# Minibinder variants against an actinomycete flavin reductase

The starting design is an 82-residue helical minibinder that sits on the loops and strands of a flavin reductase from Actinomycetes, mainly through its second helix and its C-terminal end. Every structure and binding effect described here is computed rather than measured.

Target sequence: MNRKISDAPARRPDLRSVMRLFPTGVAVLLAGHESTAIATTVNSLTSISLDPPTILVSLHETSRAVRIIDATGEFRLSFLSGDQEDQARLFASSDKPTGERLAPYLTATPVGFRILDGAIAGVACEVVSVRQESDHHVYLGRVTATHLGDTAHSALLFHHGRMTPA

Starting design: SKRKEFLAKVRSVVDKNGDGIFSNHDENLIHFLFMMYRESVEEEELIAFANKVFDMSDEEMLKKFKELMEKHGIDPVELYWQ

Predicted structure:
Amino acid sequence: MNRKISDAPARRPDLRSVMRLFPTGVAVLLAGHESTAIATTVNSLTSISLDPPTILVSLHETSRAVRIIDATGEFRLSFLSGDQEDQARLFASSDKPTGERLAPYLTATPVGFRILDGAIAGVACEVVSVRQESDHHVYLGRVTATHLGDTAHSALLFHHGRMTPA
Amino acid sequence: SKRKEFLAKVRSVVDKNGDGIFSNHDENLIHFLFMMYRESVEEEELIAFANKVFDMSDEEMLKKFKELMEKHGIDPVELYWQ
């Protein structure tokens, strides 16, 4: 037998296998404040329009962030630097800090909203629509504030199921 | 749909009082179970797991999450990445 016997899939690759070949940035979504704050790692986001400035982000319906966004009508995004893989993994885990325990990870931007400390950029958004699509909530957020951090710093990329500096 | 039926069963296990109030601990468990369901772990196994861990401390429950992912060969990054 010249080939290892693996549980070979059907002849058509699944969507996850395809999407791993499409490189993305990595962001952390922040919802809520103080004792209600939660952060979660995302890459299913895109800019929709510059005028009005609008971002789309998609979250699993069971993500804890969904309940908070639905209650507050707002969220923030921190676009991660190439040095922030550990934080990206932390906020994509079940044992991540929440509520008041988030404070050491956050910094206030000069315009007042909080982002993950070390992020290369951030945005604050107000929800203008939400749509249930399959097992996800798809949010359109109007960008109400922006922040540029150290823009000379590399971005964190997700590609081939791995995170690497750009 | 099967997904909605699964979620209803999990929520029923976690909401022993039937009052629809879910702590952060409860929601973390529900989210984990849903993501494992998406990885094709059998529903019966996940319901049995929920019944075993729902009243554990956070620390004990998180240890059980890790054990279940290892049993099924599931990478945490793959599990939570969507």

Binder helix 2 runs along the target's H60 to R64 stretch, and helix 4 leans on the target loop around S94. At the binder's tail, W81 rests among target V26, T41, N43, F158 and M163. Each mutant is made from, and compared with, the best design so far, called the template. Substitutions always refer to binder residues.

1. N28->Y replaces a helix 2 asparagine that lies against target R64 and hydrogen-bonds to the backbone of target S94. The mutant is a far poorer predicted binder and is dropped. It has no reliable bound position, perhaps because tyrosine is too large to keep the short polar link to S94.

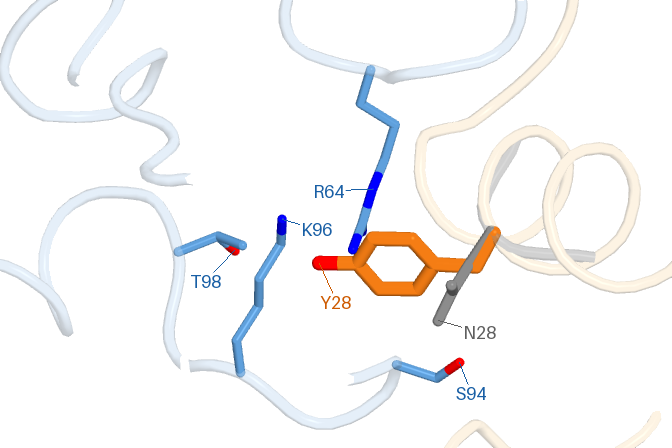
N28->Y overlaid on the template's pose near target R64 and S94, with the old side chain gray, the new one orange and target residues blue. Throughout, dashed lines are the polar contacts of just the one model drawn; the discussion ignores those that don't recur across predictions.

2. V77->E, W81->I and Q82->S alter the C-terminal end, where V77 touches target R89, Q82 touches target H60, and W81 covers its patch while hydrogen-bonding to target N43. Together they are predicted to be very harmful, and the template stays. The mutant cannot be placed on the target with confidence, so there are no contacts to show which substitution is responsible.

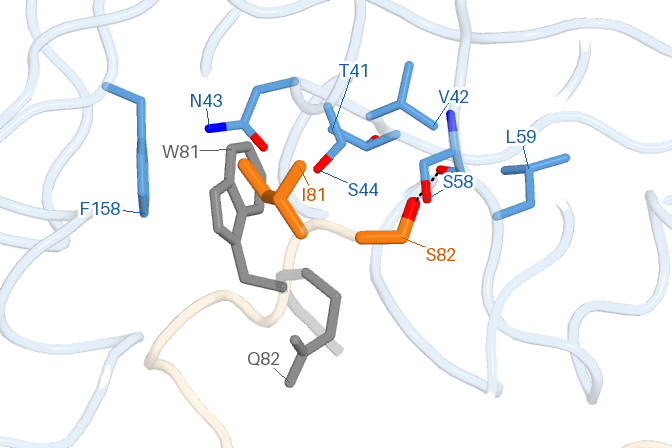
W81->I and Q82->S beside target T41, N43, S44 and F158.

3. N24->D changes a helix 2 residue that only grazes target R64. This is a better predicted binder and becomes the template. D24 is still at the edge of contact, while binder Y80 gains a contact with target S93. The contacts explain little, but a negative charge plausibly suits the neighborhood of target R64 and R67.

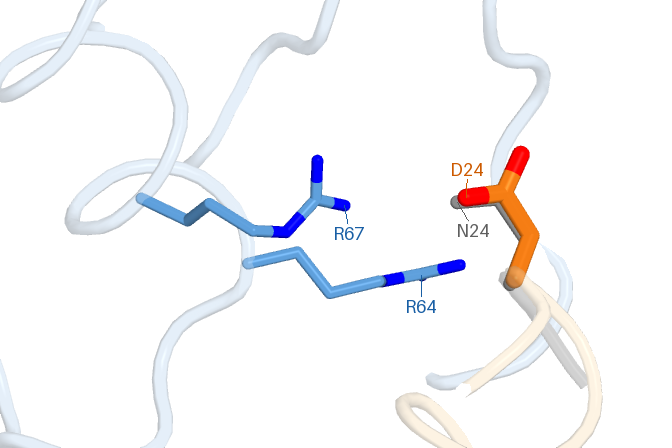
N24->D near target R64 and R67.

4. L62->H replaces a helix 4 leucine resting on target S94 and D95. The substitution is predicted to be harmless, with no real gain, and is not kept. Histidine preserves those contacts and adds hydrogen bonds to the backbone and side chain of S94. These may only repay the cost of taking a polar group out of water.

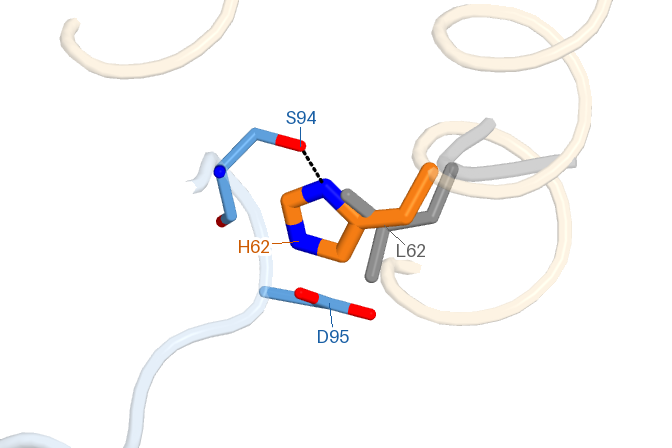
L62->H beside target S94 and D95.

5. W81->M exchanges the tryptophan that touches target V26, T41, F158 and M163 and hydrogen-bonds to N43. It is predicted to be helpful and is carried forward. Methionine gives up V26, M163 and the hydrogen bond, settling against target T41, V42, N43 and F158. Binder E78 now reaches target F158, and binder Q82 gains a backbone hydrogen bond to target S44 and contact with H60. A slimmer, flexible side chain probably lets the whole tail seat better.

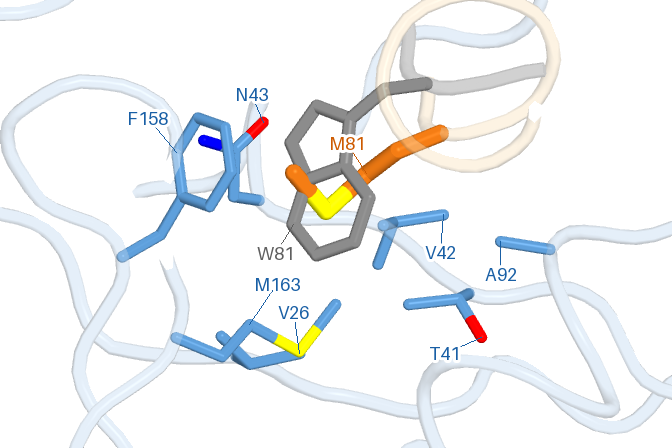
W81->M among target V26, T41, V42, N43, F158 and M163.

6. F34->Y, M35->T and Q82->L come together. In the template, F34 touches target E61, T62 and D135, M35 lies on target H60, and Q82 hydrogen-bonds with target T41, S44 and H60. The result is a poorer predicted binder, which is set aside. Y34 adds a hydrogen bond to D135, but T35 loses steady contact, and L82 trades T41 and S44 for target R16 and H136. The lost packing on H60 or the rearranged tail could be the cause.

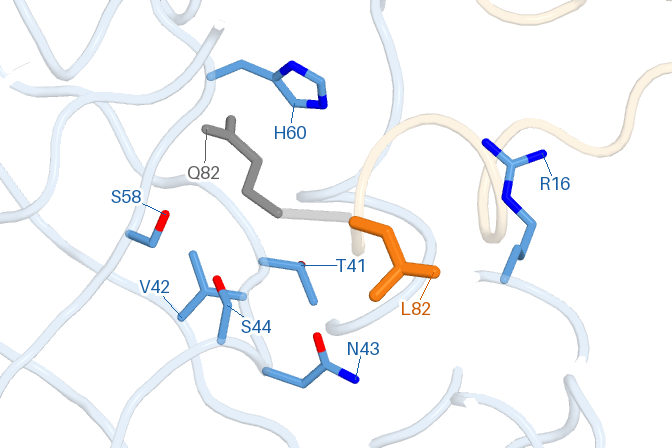
Q82->L with target R16, T41, S44 and H60.

7. L62->H and F65->I change helix 4, where both old residues touch target S94 and the leucine also touches D95. The pair is predicted to be helpful, and both enter the template. Binder H62 again hydrogen-bonds to S94, and I65 keeps its contact there. Binder D75 gains a salt bridge to target R89, while Q82 stops resting on target H60. Since L62->H alone makes no difference on an earlier template, the gain likely needs I65, whose smaller size may let the histidine settle.

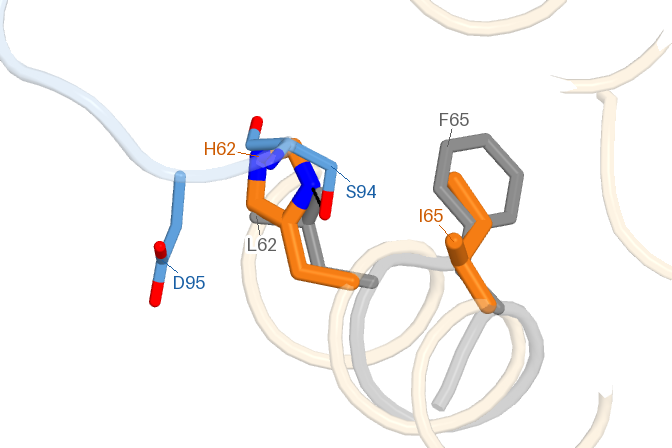
L62->H and F65->I beside target S94 and D95.

8. E39->I and V77->E replace a glutamate that forms a salt bridge with target R16 and a valine lying on target R89 and M163. This mutant is a much poorer predicted binder and is discarded. No dependable bound arrangement emerges. Isoleucine cannot pair with R16, and glutamate may fit badly where valine packs. V77->E also appears in mutant 2, but is never tested alone.

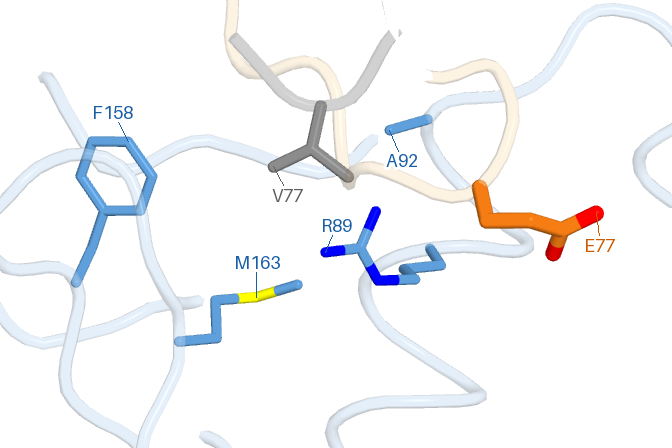
V77->E overlaid on the template's pose near target R89, A92, F158 and M163.

9. H31->T and D75->S affect separate regions. H31 sits against target H60, T62 and S63 and hydrogen-bonds to T62, while D75 pairs with target R89. The combination is predicted to be very harmful, leaving the template unchanged. T31 makes a hydrogen bond to the T62 backbone but lacks the ring's packing, and S75 has no lasting contact. Either loss may contribute.

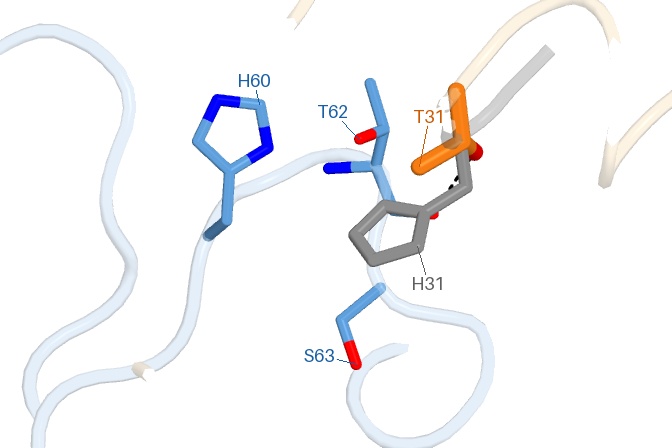
H31->T beside target H60, T62 and S63.

10. H31->Y, E39->Q and Y80->E replace the histidine on target H60, T62 and S63, the partner of target R16, and a tyrosine touching target A92. The mutant is a poorer predicted binder and is not retained. Y31 keeps T62 and S63 but loses H60 and the hydrogen bond, Q39 hardly reaches R16, and E80 still touches A92. The missing polar interactions are a likely cause, though the three effects cannot be separated.

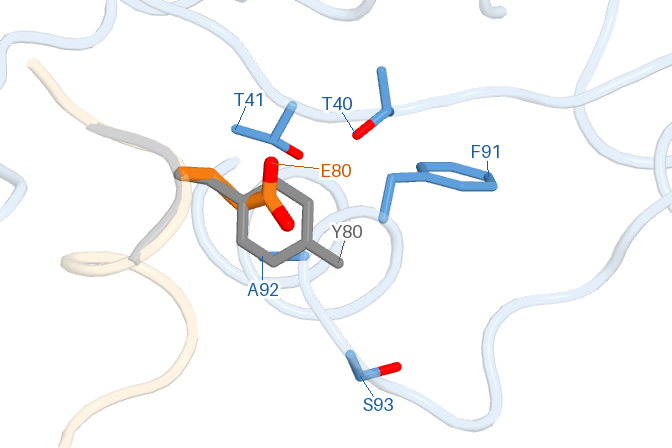
Y80->E near target T41, F91, A92 and S93.

11. N28->Y is made on the current template, where the asparagine still touches target R64 and hydrogen-bonds to the S94 backbone. Once more it is predicted to be very harmful and is dropped. Y28 merely brushes target R64 and T98, and the hydrogen bond is gone. This supports the idea that the position needs a compact polar side chain.

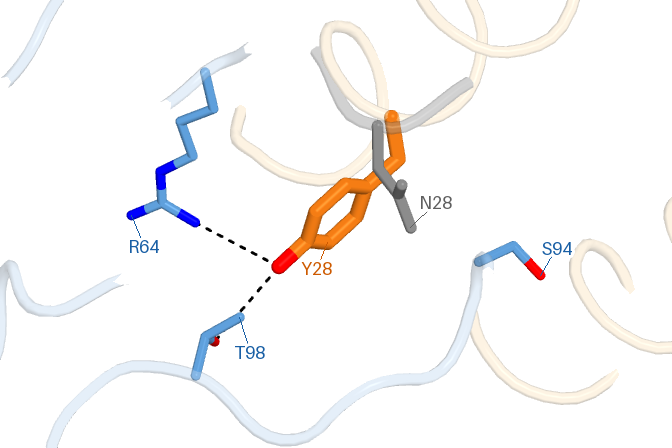
N28->Y with target R64, S94 and T98.

12. R3->V removes a helix 1 arginine that forms a salt bridge with target E61 and touches D135. The change is predicted to be harmless, about level with the template, which stays. V3 makes no steady contact, while binder F34 and Q82 pick up target H60. The bridge from binder D75 to target R89 also disappears, hinting that H31 is the more important loss in mutant 9.

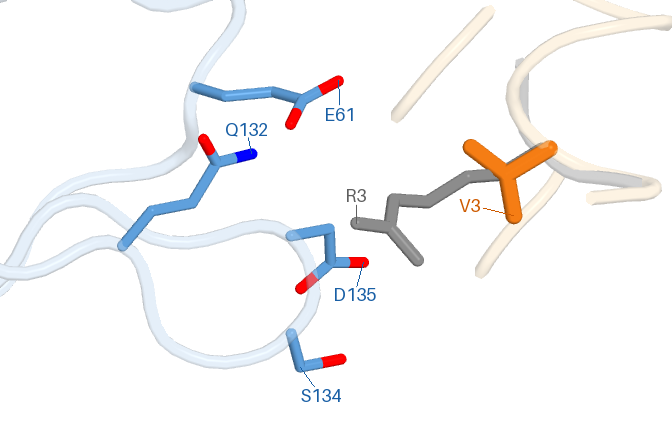
R3->V near target E61, S134 and D135.

13. R3->K puts a different positive side chain in place of the arginine on target E61 and D135. It is neither a better nor a poorer predicted binder, so R3 remains. Lysine forms its salt bridge with D135 instead. With arginine, lysine and valine all comparable, this position probably contributes little.

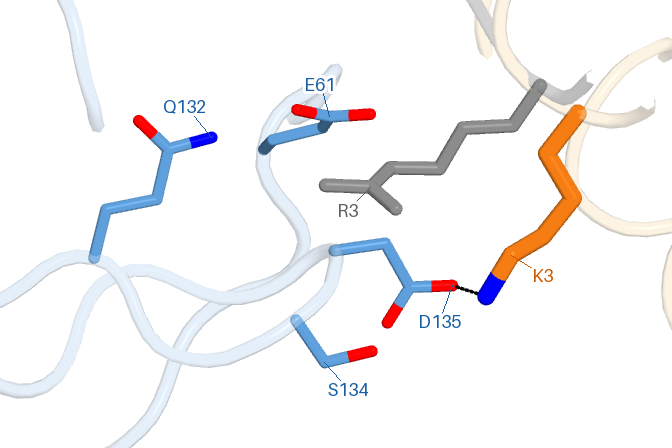
R3->K near target E61, S134 and D135.

14. F34->A, M35->L and R38->Q run along helix 2. F34 touches target T62 and D135, M35 lies on target H60, and R38 hydrogen-bonds to H60 and forms a salt bridge with D135. The mutant is a better predicted binder and takes over as the template. A34 keeps T62 and L35 keeps H60, while Q38 only skims target H60, D135 and H136. These sparser contacts do not explain the gain. Less bulk may let the helix sit more comfortably, but no single substitution can be credited.

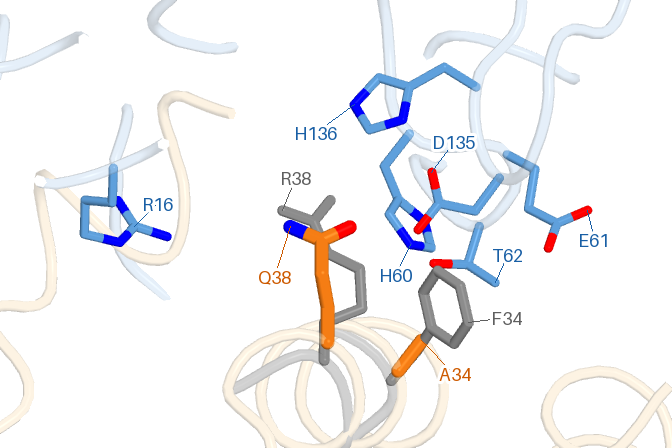
R38->Q and F34->A beside target H60, T62, D135 and H136.

15. K9->A changes a helix 1 lysine that has no steady contact with the target. It is predicted to be harmless but brings no advantage, and is not adopted. Alanine makes no steady contact either, as expected for a position outside the interface.

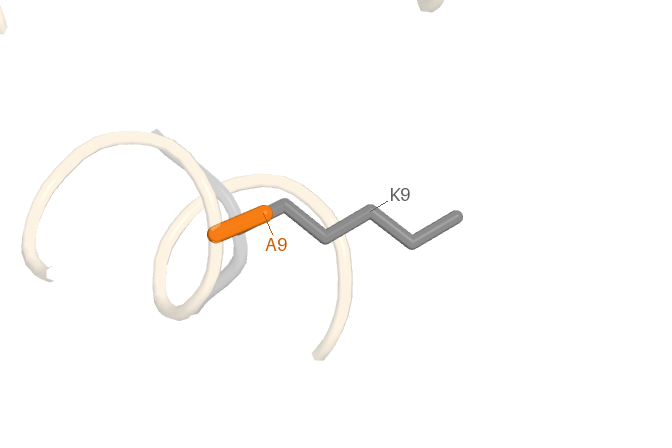
K9->A, with no target residue close enough to be drawn.

The best design overall is mutant 14, a far better predicted binder than the start, with a confidently modelled interface. It carries N24->D, F34->A, M35->L, R38->Q, L62->H, F65->I and W81->M.

Final design: SKRKEFLAKVRSVVDKNGDGIFSDHDENLIHFLALMYQESVEEEELIAFANKVFDMSDEEMHKKIKELMEKHGIDPVELYMQ

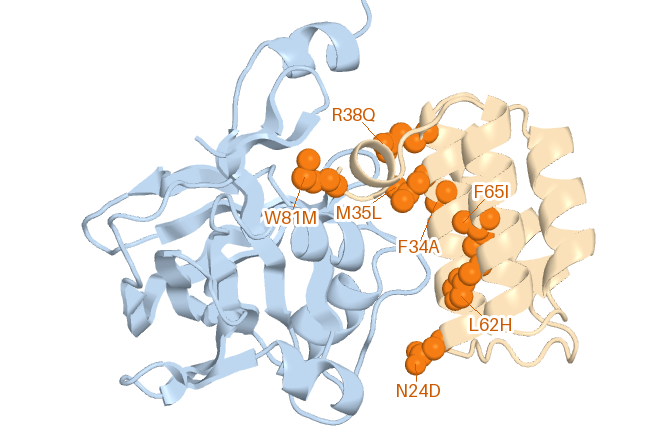
The final complex, with the target pale blue, the binder pale orange and side chains that differ from the start as orange spheres.

Against this target, the predictions favor a helix 2 anchored by a compact polar N28, which links target R64 and S94, and by H31, whose ring both packs and hydrogen-bonds at target T62. They also favor an acidic residue at binder position 24 and, as a set, small A34, hydrophobic L35 and neutral Q38. On helix 4, binder H62 with I65 suits the target's S94 loop. In the tail, flexible methionine is preferred over tryptophan at position 81, against target T41, V42, N43 and F158. Binder E27, E39, D75 and E78 pair with target R67, R16, R89 and R20 respectively, although no substitution tests these bridges singly.

Binder positions 3 and 9 appear tolerant. The clearest thing to avoid is tyrosine at position 28. On the weaker evidence of combined substitutions, the predictions also disfavor replacing H31, removing the charge of E39, or putting glutamate in place of the small hydrophobic V77.